Client: The target is an ImmA/IrrE family metallo-endopeptidase from Chloroflexota: MIRARARLEGRVAFERGFKTRCENLAETVRKDLGLEPDAPLAPESLAGYLRIQLLHPKDLPEMSASALEALLVTDADDWSALTLGGEDGRSLIIFNPTHSAARRASDLSHEMSHLLLRHAPSTLMFSPDGTWTLRSFDAAQEDEANWLAGCLLLPRVALLAAMRQRLTDEVAATRFGVSSQMLRYRRGVTGVERQAARSR

The starting minibinder is: MKIIVLFVTLRFRLSKKDSEKEKEEKKRRALSVALEIAQYFVNEFAERNGDGGVTIIVVIHIIIIYDDDDDDF

In silico complex, binder last:
Amino acid sequence: MIRARARLEGRVAFERGFKTRCENLAETVRKDLGLEPDAPLAPESLAGYLRIQLLHPKDLPEMSASALEALLVTDADDWSALTLGGEDGRSLIIFNPTHSAARRASDLSHEMSHLLLRHAPSTLMFSPDGTWTLRSFDAAQEDEANWLAGCLLLPRVALLAAMRQRLTDEVAATRFGVSSQMLRYRRGVTGVERQAARSR
Amino acid sequence: MKIIVLFVTLRFRLSKKDSEKEKEEKKRRALSVALEIAQYFVNEFAERNGDGGVTIIVVIHIIIIYDDDDDDF
């Protein structure tokens, strides 16, 4: 038995009602941006909605050559974004410019979903002098951010519209600025394929 | 005395294929970069406050995502 759907759907347990709250939140954000229900969402538009500045690493005048090499060459495949928040609740995100537009869209939407969900660190460790902390991965928060990002980029109505138009995976993914893998994942976990088959 | 908290969060992916030495080197570089960025913004905040008695606490989160994805889903 193939467990691919189970890996995409059944490996994640959410609080009751979380998925519905994400669809509603995504609908609200998209409406506030003036998007048609099935329109693509550019991550830059989402950043504008949240009043988040997106910065290229080269926009930081003090970035050393070795830090830029680490971010843009050595570790280019290993980081998605760096988020900075400060007093007054303002945030900015330094994005990874070496990634494709589709990967940037998913990574930036993921980061901004953490902010929309108000994911604060659940455990903070301070150095004795208060200069830094290091914490581990919170799988539940990452799964929640992935889900909301999917709702923002590929709401159910957009998936249904693409299926009604019989777009290939590649064409639909390009229209929405996402990867074909993300598109197929969203169709699988939302059940829109079964919904569309019933209406025929 | 005034305390200002600055959060710096970096999501960093570690591949299942990396050796333990490679993972450790990547974590060290990620921390070094996060500290460099944090120092820049500490200096910006210090300039705004002049010679006042301000303590700046920087919280750096390097969130490690263990990426074990194949070419499939």

Consultant: Every structure and binding effect here, however plausible, is a prediction rather than a measurement.

Client: What does R11→L do? Binder R11, on the first strand, forms salt bridges with target E111 and E142 and a hydrogen bond with H114.

Consultant: It underperforms in silico, so the starting sequence remains the working design. Leucine loses those bonds and only grazes the target, near S80, A81 and E111. This acidic site probably needs arginine's reach and positive charge.

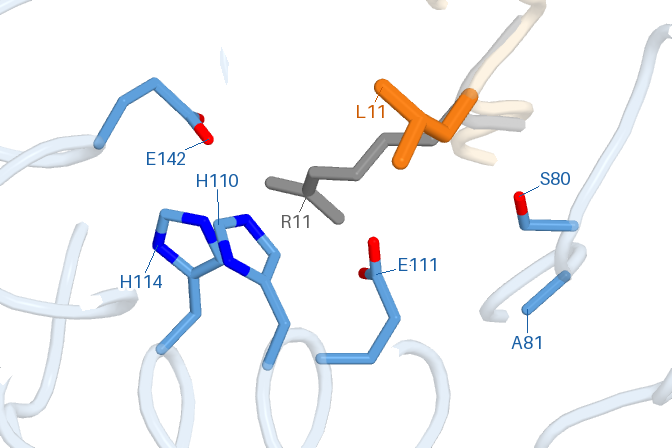
R11→L near target E111, H114 and E142, with the old side chain gray, the new one orange and target residues blue. These views use one predicted model apiece and draw its polar contacts as dashes; the text counts only contacts that most of the models share.

Client: And R29→E? Binder R29, in the helix, rests against target T74 and pairs with D75.

Consultant: This variant underperforms badly in silico and is dropped. No reliable pose emerges, but repulsion is a likely cause, since an acid replaces the positive partner of target D75.

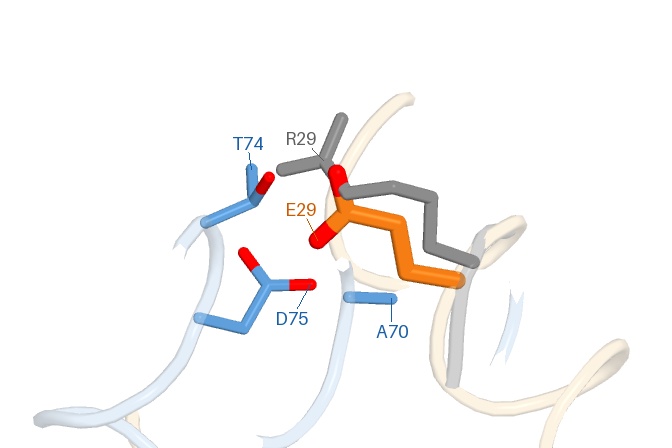
R29→E, laid onto the earlier design's pose, beside target A70, T74 and D75.

Client: What about V5→N/T9→D/E36→W? Binder V5 brushes target G86 and E87, binder T9 pairs backbones with target T83, and binder E36 hydrogen-bonds to target S64.

Consultant: The combination underperforms in silico and is not kept. Its placement on the target is uncertain, and no single mutation can be blamed.

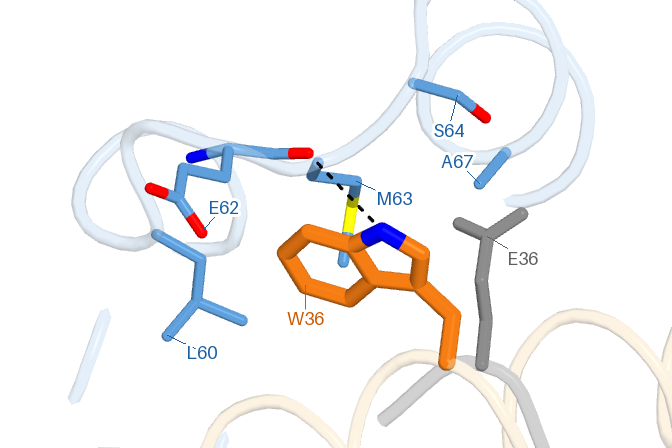
E36→W near target E62, M63 and S64.

Client: How does I37→L fare? That helix residue sits against target L60, M63, L82 and I94.

Consultant: It ties with the working design in silico, so I37 stays. Leucine keeps those partners except L60, suggesting that this hydrophobic patch accepts either shape.

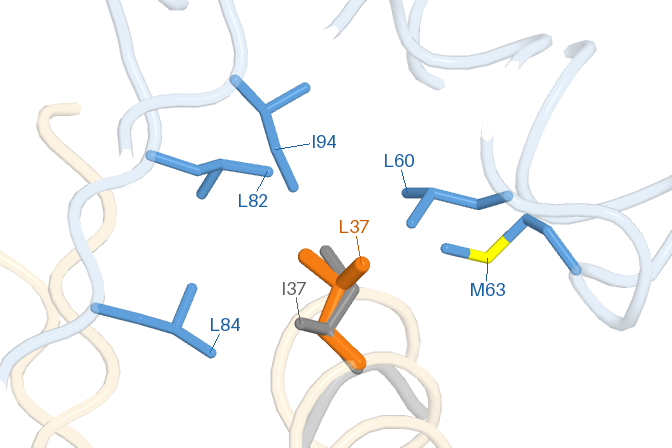
I37→L among target L60, M63, L82 and I94.

Client: A helical turn along, binder F41 contacts target L60, L84 and L92. What happens with F41→V?

Consultant: The variant underperforms in silico, and F41 is retained. Valine reaches only target L84 and probably leaves the pocket underfilled. Binder F73 gains contacts with target N146 and M182, apparently without compensating.

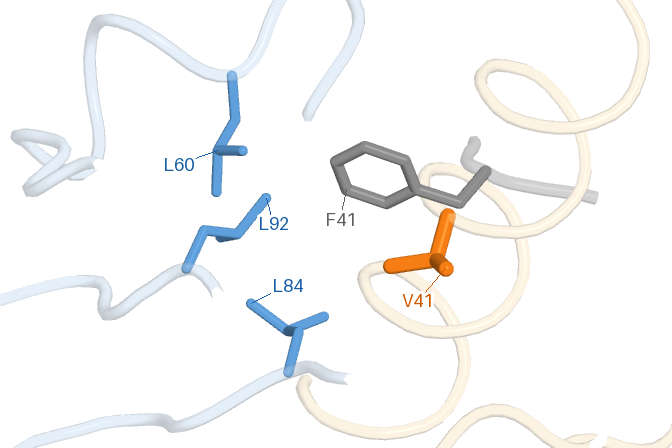
F41→V with target L60, L84 and L92.

Client: And V8→L? Binder V8, on the first strand, lies against target L82 and L84.

Consultant: It outperforms the start in silico and becomes the working design. Leucine touches only target L84 in this model, so the contacts don't explain the gain. A larger hydrophobic side chain may simply fit more snugly.

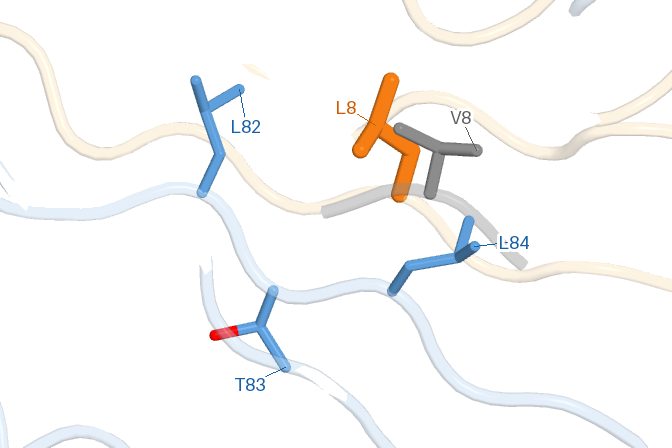
V8→L beside target L82, T83 and L84.

Client: What of D71→H, in the binder's tail, where the aspartate has no stable target contact?

Consultant: Performance in silico is about the same, and the mutation is left out. Histidine finds no lasting partner either.

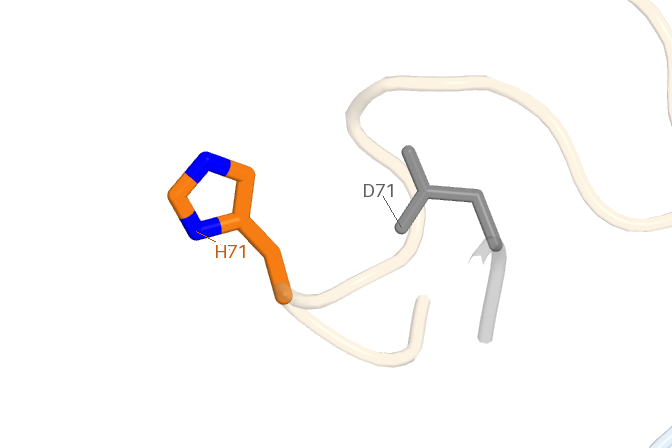
D71→H, with the old binder laid onto the new pose and no target residue close enough to draw.

Client: And D72→G? Binder D72 also lacks a steady partner on the target.

Consultant: This one comes out level in silico, leaving the working design unchanged. Glycine stays unengaged, and a new contact between binder I64 and target L134 brings no clear benefit.

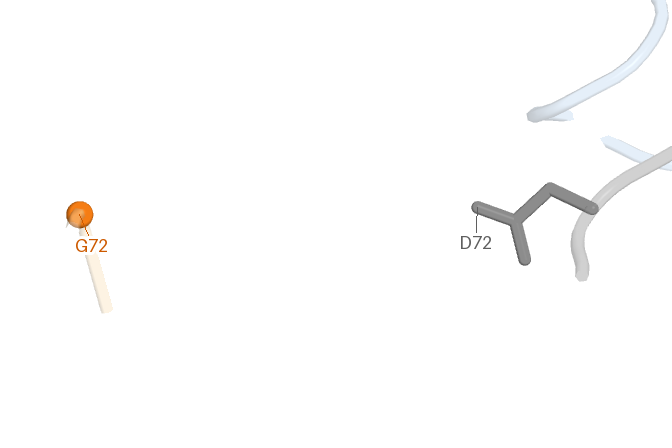
D72→G, with the old binder overlaid on the new pose and no target residue within drawing range.

Client: How about L6→F/F7→V/F12→L, all on the first strand? Binder L6 skims target L84, G85 and G86. Binder F7 pairs backbones with target G85 and touches P121 and L124, while binder F12 meets target D75, D78 and W79.

Consultant: Together they outperform the working design in silico, and all are carried forward. F6 settles against target L84 and G86, V7 preserves the backbone bond, and L12 retains target D78. Binder F45 also reaches target L84. Closer packing around L84 may outweigh the contacts lost, but the mutations' contributions can't be separated.

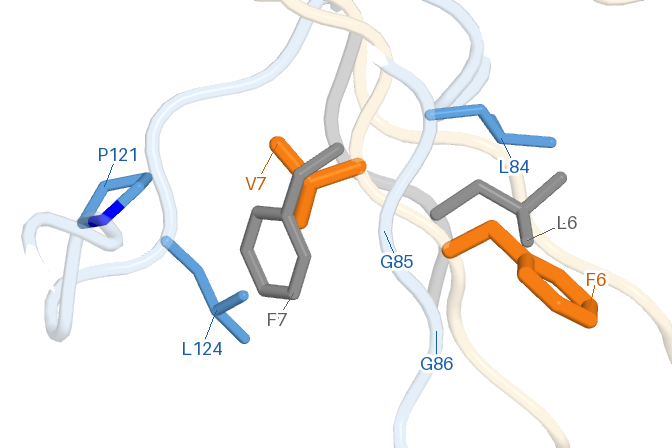
F7→V and L6→F near target L84, G85, G86, P121 and L124.

Client: What does I57→P do? Binder I57 is on the second strand, without a persistent target contact.

Consultant: It underperforms in silico and is set aside. Proline makes no steady contact either, and binder F45 leaves target L84. Lacking a backbone amide hydrogen, proline may disturb the binder's own sheet.

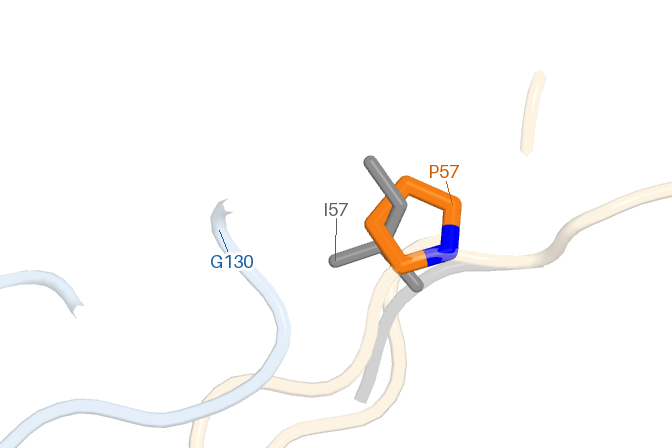
I57→P near target G130.

Client: And V5→T? Binder V5 now hydrogen-bonds through its backbone to target E87.

Consultant: The two are comparable in silico, so V5 remains. Threonine keeps the backbone pairing and leans on target E87. Both side chains are branched and suit strands, which may explain the tolerance.

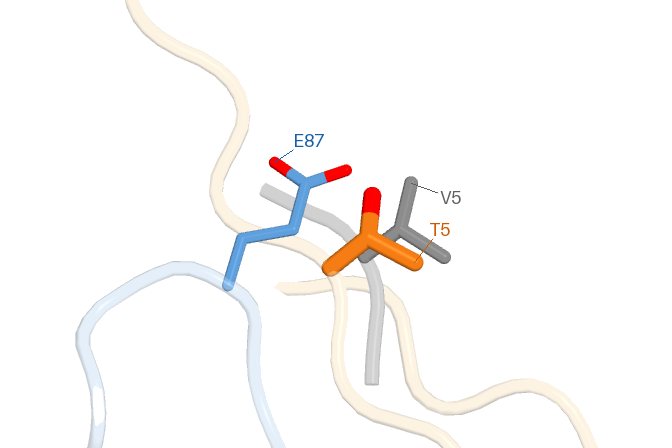
V5→T beside target E87.

Client: What about F41→I, replacing the ring that contacts target L60, L84 and L92?

Consultant: It underperforms by a wide margin in silico and is discarded. Like valine, isoleucine reaches only target L84, and binder F45 loses its contact there. Being hydrophobic seems insufficient without the ring's size and shape.

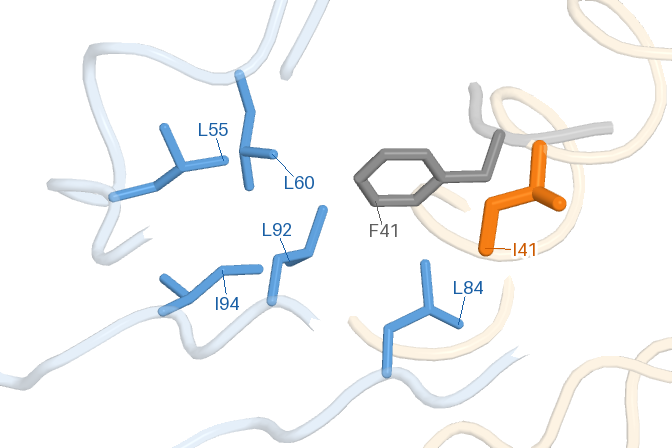
F41→I among target L55, L60, L84, L92 and I94.

Client: How does K26→Y/I57→T/H61→F fare? Binder K26, in the helix, forms a salt bridge with target D78. On the second strand, I57 has no steady partner and H61 touches target P121.

Consultant: In silico it heavily underperforms the working design, which stands. Y26 contacts target D75 and D78, with a hydrogen bond to the latter's backbone, and F61 spreads over target P121, S122 and L124. However, the salt bridge goes, as does some packing by binder L8, L12 and F45. Those losses may matter more, though no mutation is isolated.

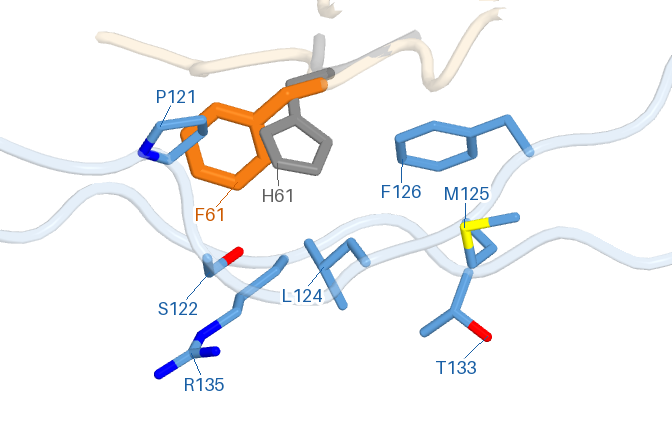
H61→F near target P121, S122 and L124.

Client: And L8→M/T9→R/R29→L? Binder L8 now contacts target L82 and L84, binder T9 pairs with target T83, and binder R29 bridges to target D75.

Consultant: This variant severely underperforms in silico and is dropped. There is no trustworthy pose to inspect. As with R29→E, the positive partner of target D75 is removed, but the strand mutations could also be responsible.

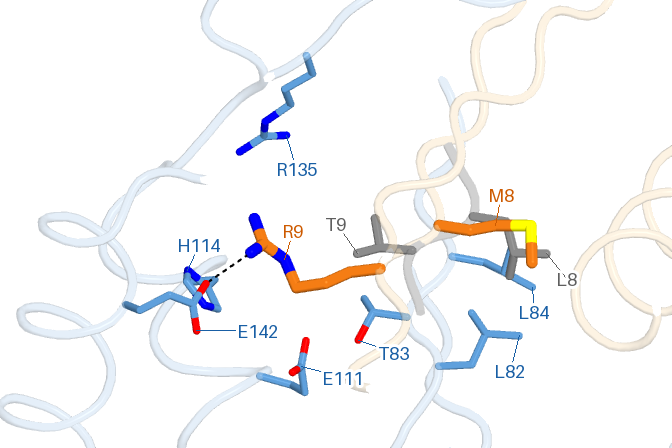
T9→R and L8→M near target L82, T83, L84, E111 and H114.

Client: What happens with I60→R? On the binder's second strand, I60 lies against target W132 and pairs backbones with T133.

Consultant: It greatly underperforms in silico, so I60 stays. Arginine holds neither contact, suggesting that a long, charged side chain is poorly suited beside that tryptophan.

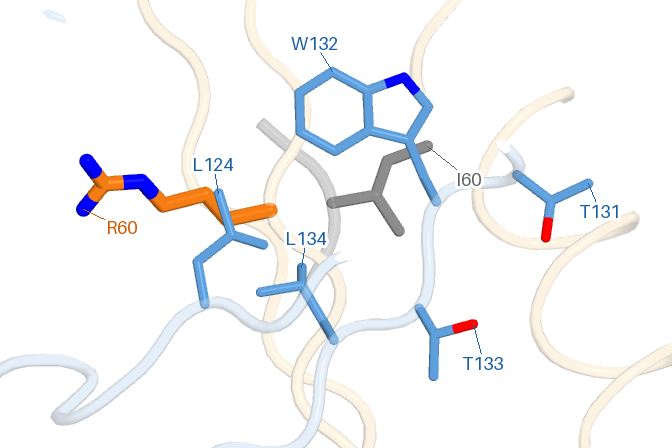
I60→R beside target W132, T133 and L134.

Client: What about E36→Q/F41→Y/F73→Y? Binder E36 bonds to target S64, binder F41 sits among target L60, L84 and L92, and the binder's terminal F73 currently has no stable partner.

Consultant: The set underperforms sharply in silico and is not adopted. The pose shifts. Q36 keeps the bonds to target S64 and adds M63, while Y73 touches target Y185. Y41 loses target L60 and hydrogen-bonds to the backbone of R90. Its hydroxyl may draw the ring out of position, but the other mutations could contribute.

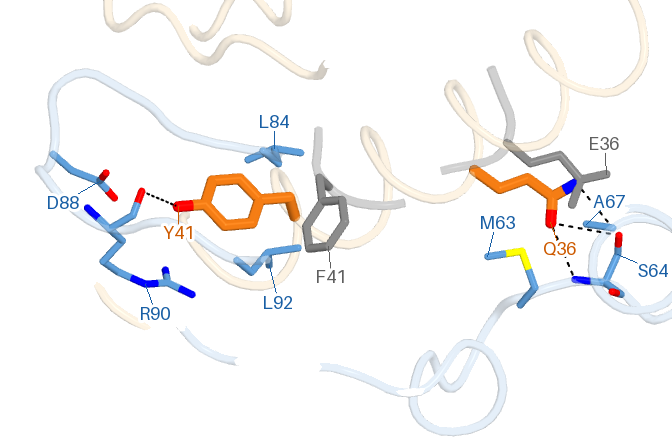
F41→Y and E36→Q near target M63, S64, L84, R90 and L92.

Client: And L8→T, where the binder's leucine contacts target L82 and L84?

Consultant: Threonine strongly underperforms leucine in silico, so L8 is kept. T8 touches only target L82, and binder F45 also loses target L84. A small, polar side chain probably covers this greasy surface poorly.

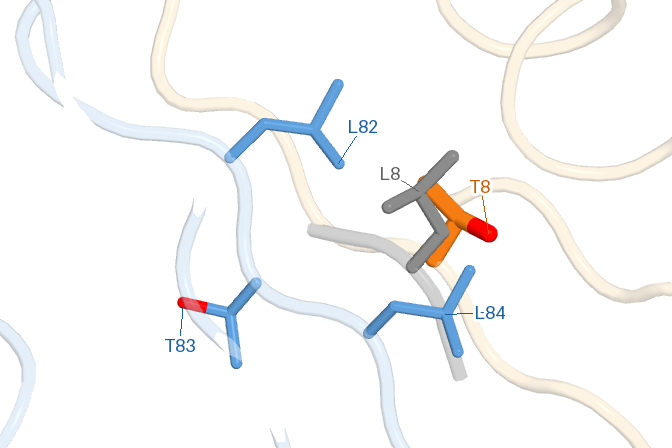
L8→T with target L82, T83 and L84.

Client: How does D18→Y do? Binder D18 is in a loop, with no lasting target contact.

Consultant: The variant outperforms the working design in silico and replaces it. Tyrosine rests against target D78 and hydrogen-bonds to it. Binder K26 gains a salt bridge with target D75, while binder R13 loses its packing against target D78 but also its proximity to the like-charged R103. Both the new bonds and the removal of an acid near an acidic patch may help.

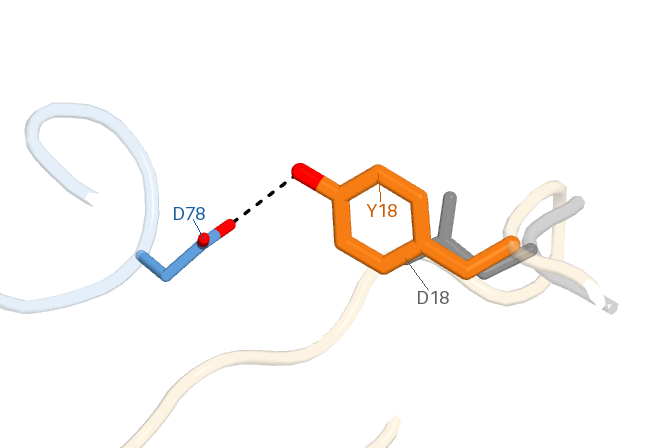
D18→Y beside target D78.

Client: Which design is best overall?

Consultant: The one carrying L6→F/F7→V/V8→L/F12→L/D18→Y, which far outperforms the start in silico and has a confidently predicted interface: MKIIVFVLTLRLRLSKKYSEKEKEEKKRRALSVALEIAQYFVNEFAERNGDGGVTIIVVIHIIIIYDDDDDDF

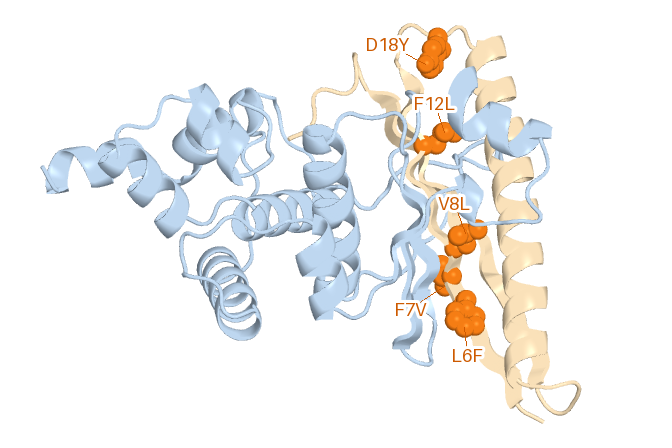
The whole final complex, with the target pale blue, the binder pale orange and side chains that differ from the start as orange spheres.

Client: So what does this target want from a binder?

Consultant: The predictions favor a strand whose backbone pairs with the target, here through binder positions 5, 7, 9 and 13. Around it, they favor hydrophobic cover for target L82 and L84: leucine at binder position 8, isoleucine or leucine at 37, and phenylalanine at 41. Binder F6 joins this cluster, though its benefit appears only alongside V7 and L12.

They also favor positive side chains facing the target's acids: binder R11 at target E111 and E142, and binder K26 and R29 around target D75 and D78, where tyrosine at binder position 18 adds a hydrogen bond.

They disfavor removing the charge at binder position 11 or reversing it at 29, smaller branched residues at 41, threonine at 8, proline at 57 and arginine at 60. The mutations tried at tail positions 71 and 72 make little difference to predicted binding.